Mutating a helical minibinder against ClpS

The surface this binder covers is a mostly helical patch, where tyrosines, methionines and leucines lie among small polar residues and lysines. It belongs to the ATP-dependent Clp protease adapter protein ClpS from Actinomycetes. All structures and binding effects described here are computed predictions, and however plausible, none has been measured.

The target sequence is: MSAPAEPEVDERVEEAADEATLADTPWQTIVWNDPVNLMSYVTYVFQKLFGYDKAKATALMLDVHHKGRATVSSGSREKVEGDVARLHAMGLWATMQRAS

The starting binder, 78 residues long, is: DEDAEEQARIRELRKMIYELDAKNRKLKRRMAKLEKALAKAGGRDKREIRRQMRKVSRAMDRTMDKLTPLYDELKALQ

Computed backbone of the complex, before any changes:
Amino acid sequence: MSAPAEPEVDERVEEAADEATLADTPWQTIVWNDPVNLMSYVTYVFQKLFGYDKAKATALMLDVHHKGRATVSSGSREKVEGDVARLHAMGLWATMQRAS
Amino acid sequence: DEDAEEQARIRELRKMIYELDAKNRKLKRRMAKLEKALAKAGGRDKREIRRQMRKVSRAMDRTMDKLTPLYDELKALQ
Repeated sequence: MSAPAEPEVDERVEEAADEATLADTPWQTIVWNDPVNLMSYVTYVFQKLFGYDKAKATALMLDVHHKGRATVSSGSREKVEGDVARLHAMGLWATMQRAS
Repeated sequence: DEDAEEQARIRELRKMIYELDAKNRKLKRRMAKLEKALAKAGGRDKREIRRQMRKVSRAMDRTMDKLTPLYDELKALQ
């Protein structure tokens, strides 16, 4: 259930844990569980595409595996569109949604 | 020939990746057992369990460090 939508939802959740980054990141990249991909491959992709360390990439991978999905990046529409495209190129199931 | 050698390398990489991924899954199961034991333990036993958990965590990190270059090489061949 994802549809590109203008405005109604404004969410700053992930940004609250980060120091000075403003909370208004209107788009989120969602990776969905895909039982075909090895768990270590998913971790590898998160590290390669987003530069996350092993701990962060592993935590996101575990959310995908155990919770069915994870928010793996956020930002402008253009940034998130690119992230989704790169995830698709790596064989992962990804979508985008407005943070709020 | 060159294609046969490349395919042989790809098969070798996949085998190594499968073995390392299986090791990592075993380490995750061991971590889960340690987490359950920690919840039931008291006092001094908790300290030993946490020490074992740190060892498992480091082993998982080392396993991922080995996997990364194998995935890099596999991607380069495809």

Each design mutates the best design so far, which is the starting binder until something outranks it.

The first design makes R29A and E35K in the binder's first helix, where neither original residue keeps a contact with ClpS. The pair is predicted to be severely damaging. No reliable bound structure emerges, and the original contacts do not explain why.

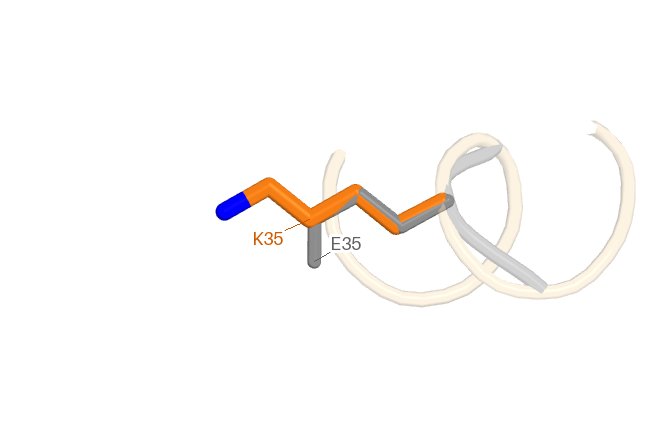
The E35K site, overlaid on the earlier pose, has the old side chain in gray and the new in orange, while target residues, blue in other close-ups, are too distant to appear. Each close-up shows one of several predicted models, with close polar atoms joined by dashes; the description keeps to bonds found in a majority of the models.

In the second helix, L67M and T68Y change a leucine that grazes target S40 and a threonine that rests on target Y44. Together they are predicted to be very damaging, leaving the binder's placement uncertain. A tyrosine may be too bulky at position 68, though neither mutation is tested alone.

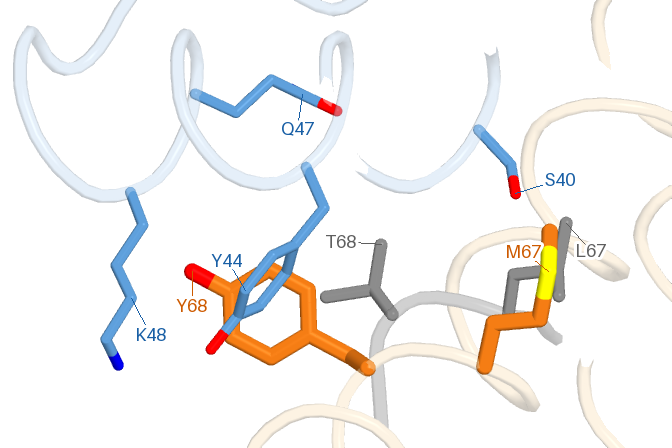
T68Y and L67M are shown with target S40, Y44, Q47 and K48.

Next come I17W and D72M. Binder I17 only brushes target L38, while D72 lies against target Y44, hydrogen bonds to it and forms a salt bridge with target K48. This combination is predicted to be damaging. The new contacts are unclear, but methionine cannot replace aspartate's polar interactions, which may contribute.

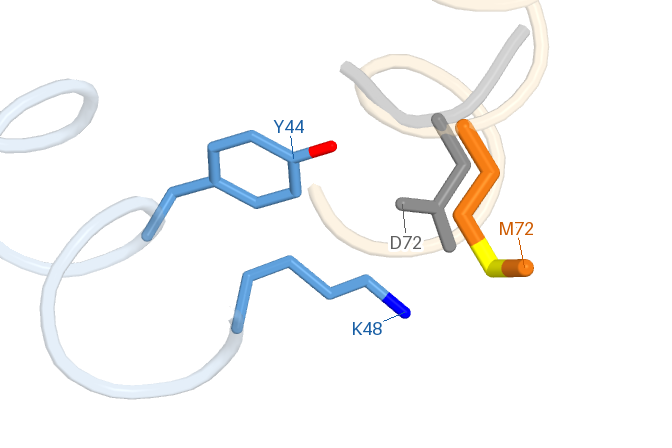
D72M is overlaid on the earlier pose beside target Y44 and K48.

D61I and Y71I both fall in the second helix. Binder D61 touches target K54, and Y71 nestles against target S40, Y41 and Y44, hydrogen bonding to S40 and the backbone of Y41. The predicted effect is strongly damaging, with no dependable model of the complex. Isoleucine has neither tyrosine's ring nor its hydroxyl, a plausible cause, although D61I may matter too.

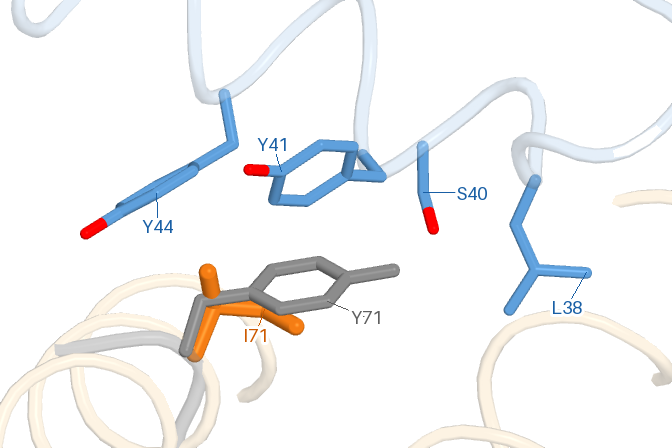
Y71I is overlaid on the earlier pose among target L38, S40, Y41 and Y44.

E19P changes a first-helix glutamate that has no lasting contact with the target. On the starting binder it is predicted to be highly damaging, and the bound arrangement is unresolved. Proline lacks the backbone hydrogen bond donor that a helix uses, which might unsettle this particular design.

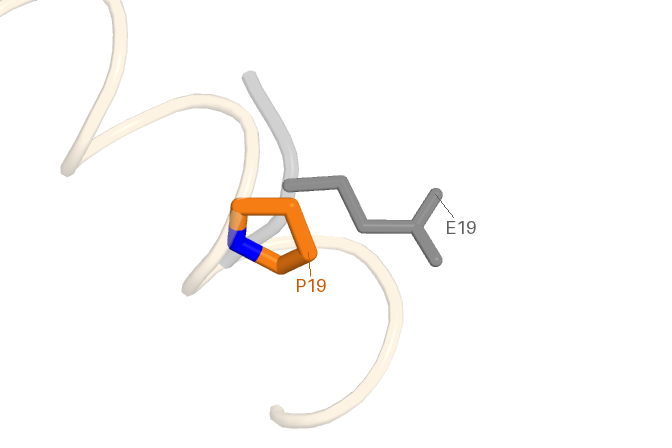
E19P is shown with no target residue near enough to draw.

T68D and D72Q alter two binder residues that lean on target Y44, with D72 also hydrogen bonding to it and pairing with target K48. They are predicted to be very damaging. Without a trustworthy structure the reason is tentative, but moving the negative charge along the helix may sacrifice the salt bridge and put a carboxylate against an aromatic ring.

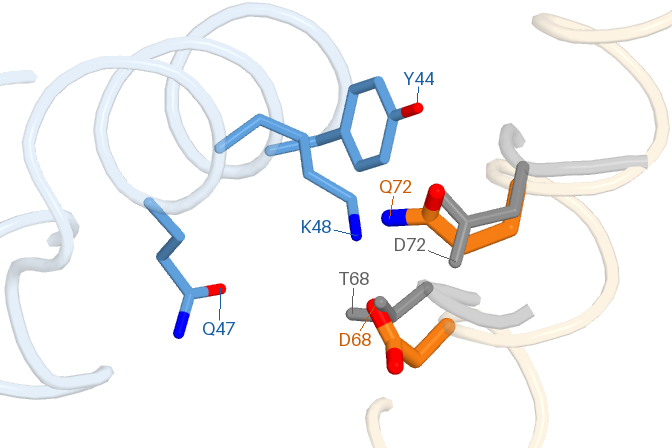
T68D and D72Q are overlaid on the earlier pose near target Y44, Q47 and K48.

Another design combines D21N with Y71F. Binder D21 touches target L38 and hydrogen bonds to the side chain and backbone of target S40, while Y71 bonds to target S40 and Y41. The changes are predicted to be severely damaging, and the binder has no clear placement. Both roughly preserve shape, so altered hydrogen bonding around S40 is a reasonable suspect.

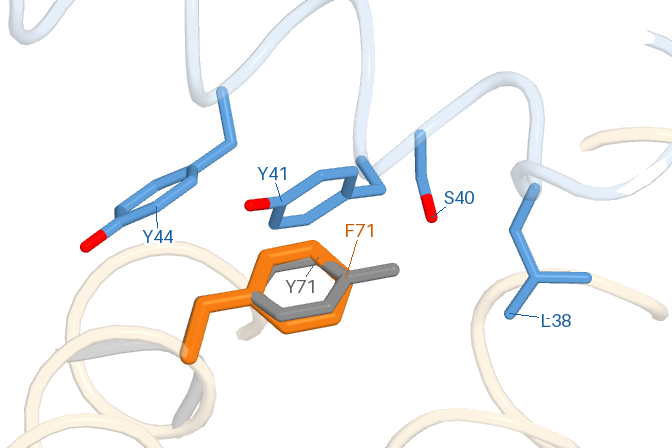
Y71F is overlaid on the earlier pose with target L38, S40, Y41 and Y44.

D21N is then paired with K28A, changing the aspartate at target S40 and a lysine that lies against target M39. This is predicted to be strongly damaging as well, with no settled complex. The shared D21N suggests that S40 prefers a charged hydrogen bond acceptor, but lost packing on M39 could also be responsible.

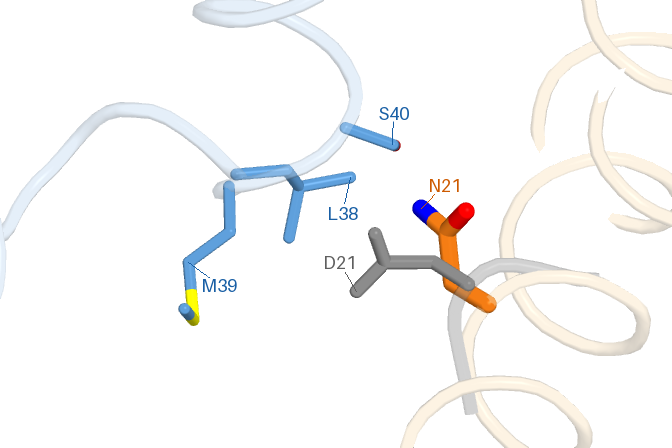
D21N is overlaid on the earlier pose next to target L38, M39 and S40.

D65F replaces a second-helix aspartate that touches target K54 and forms a salt bridge with it. The mutation is predicted to be highly damaging. The phenylalanine cannot be placed reliably, but loss of the charge pair is a likely cause.

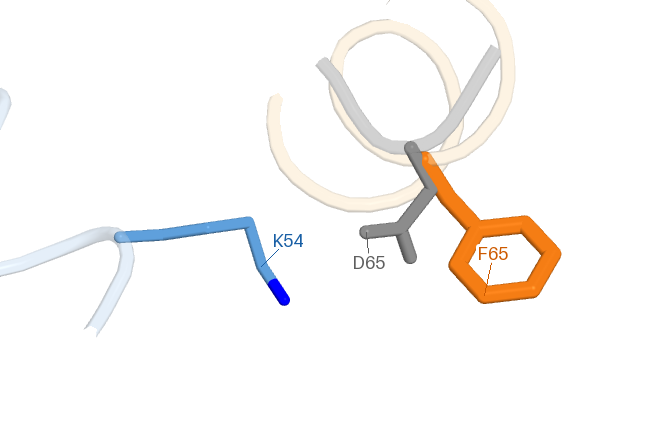
D65F is overlaid on the earlier pose beside target K54.

E19P appears again, now with K75V. Binder E19 has no regular target partner, and K75, near the end of the second helix, rests on target M90. The pair is predicted to be strongly advantageous and becomes the best design so far, so both mutations carry forward. P19 makes no steady contact, while V75 keeps the contact with M90. Since E19P alone fares badly, the gain points to K75V, probably because a compact nonpolar side chain suits methionine better than a charged one does.

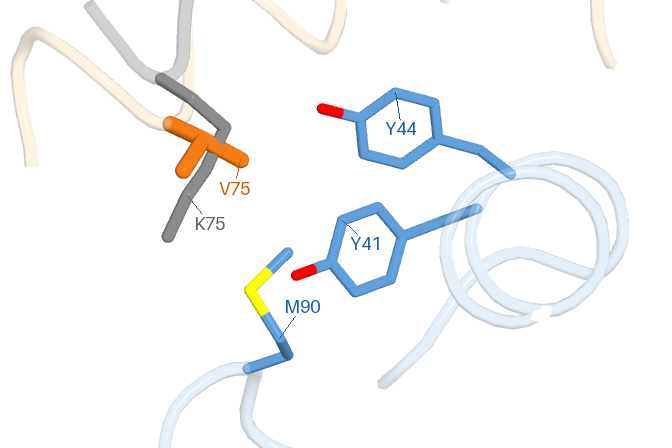
K75V is shown with target Y41, Y44 and M90.

On this background come M64E and Y71F. Binder M64 sits among target S40, T43, Y44 and K54, and Y71 hydrogen bonds to target S40 and Y41. The result is predicted to be very damaging. F71 keeps its packing but loses the hydrogen bonds, and E64 contacts only K54. That lysine now forms salt bridges with binder E64 and D61 in place of D65. Lost nonpolar contact and lost hydrogen bonds may both contribute.

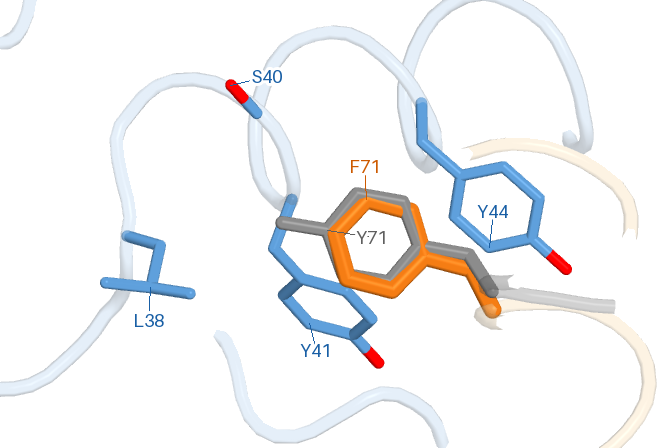
Y71F is shown among target L38, S40, Y41 and Y44.

D65A changes only the aspartate that pairs with target K54. Severe damage to binding is predicted. A65 holds no contact with the target, and binder M64 also loses touch with K54. As with D65F, the missing negative charge is the likely explanation.

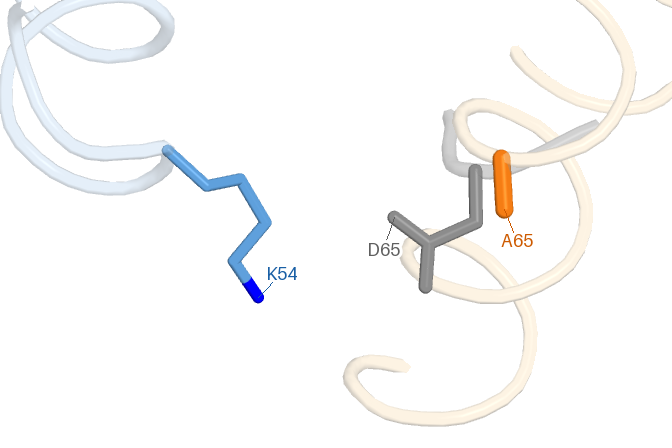
D65A is shown beside target K54.

Y71W swaps the tyrosine at target S40, Y41 and Y44 for a larger aromatic residue. It is predicted to be highly damaging. Tryptophan keeps that packing and a hydrogen bond to S40, and even reaches target L38, while binder L67 settles against S40. The bond to the Y41 backbone disappears, however, which suggests that it matters more than added contact.

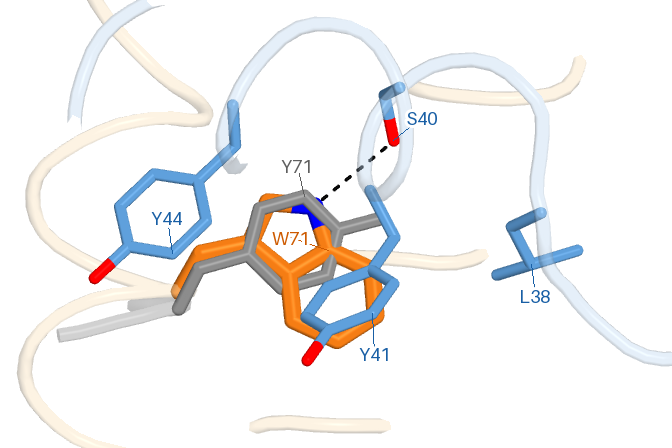
Y71W is shown with target L38, S40, Y41 and Y44.

K28Y changes a first-helix lysine that, in the best design so far, lies against target M61 and L62. This mutation is predicted to be advantageous, and it is carried forward. Y28 retains both contacts and adds target M39 and T58. A broad ring probably covers this largely nonpolar patch better than a thin, charged chain.

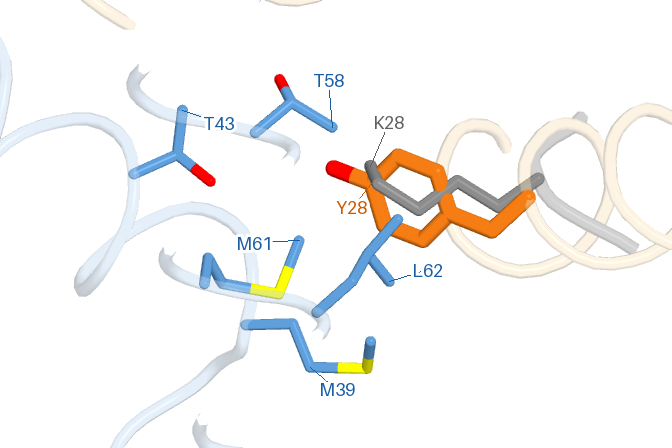
K28Y is shown with target M39, T43, T58, M61 and L62.

M60E replaces a second-helix methionine that just skims target T58. It is predicted to be tolerated, ranking about level, and is not kept. E60 has no persistent target contact, so there was probably little to lose here.

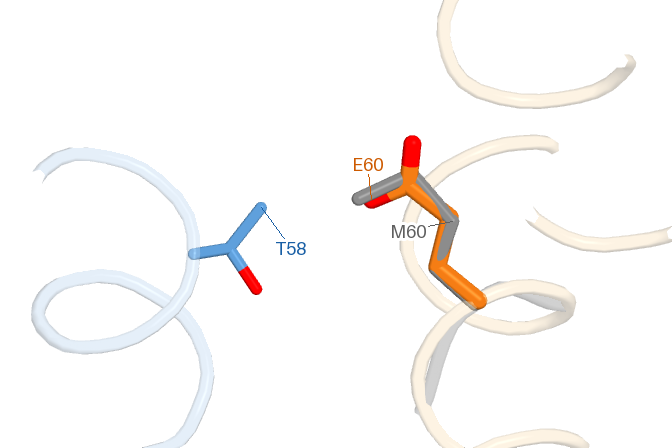
M60E is shown near target T58.

A22R and V75I change a first-helix alanine with no stable target contact and the valine on target M90. The predicted effect is neutral, and neither is adopted. R22 finds no partner, while I75 touches target Y44 as well as M90. Position 75 seems to accept either branched nonpolar residue.

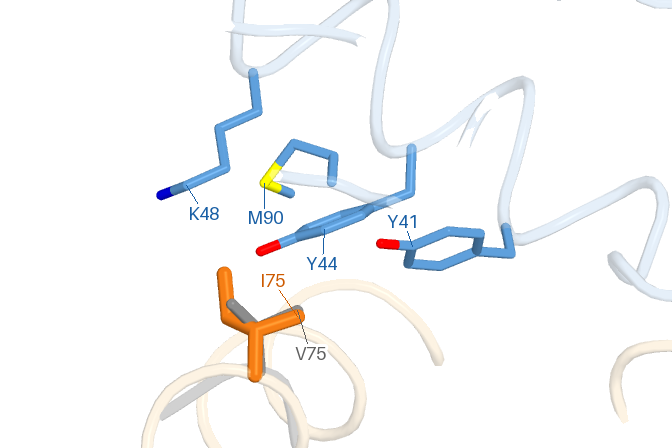
V75I is shown with target Y41, Y44, K48 and M90.

The best design overall carries E19P, K28Y and K75V. It ranks far above the start and has a confidently predicted interface.

Its sequence is: DEDAEEQARIRELRKMIYPLDAKNRKLYRRMAKLEKALAKAGGRDKREIRRQMRKVSRAMDRTMDKLTPLYDELVALQ

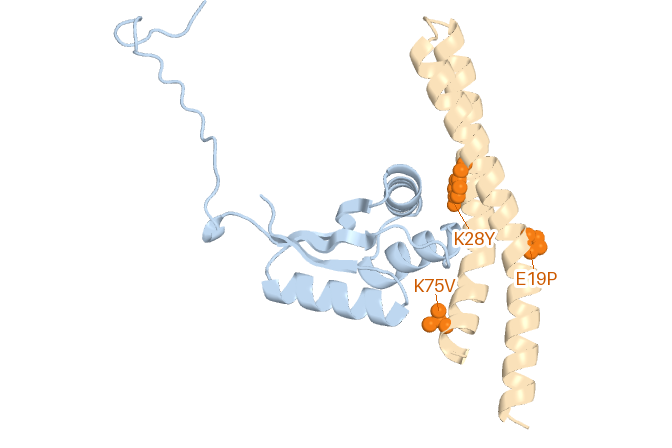
The whole final complex has the target in pale blue, the binder in pale orange and the side chains that differ from the start as orange spheres.

For this face of ClpS, the predictions favor precise polar contacts flanked by nonpolar packing. They favor tyrosine at binder position 71, bonding to target S40 and Y41, and aspartate at 65, paired with target K54. They also support keeping binder D21 at target S40, M64 and T68 against target Y44, and D72 at target Y44 and K48, though those positions are only ever mutated alongside others.

On the flanks, the predictions prefer tyrosine at binder position 28, over target M39, T58, M61 and L62, and valine or isoleucine at 75, against target M90. Lysine does less well at both. Binder P19 is carried along with no evidence that it helps, so it is no reason to put proline in a helix. The main thing to avoid is trading the central hydrogen bonds and salt bridges for bulk, even when the larger side chain touches more of the target.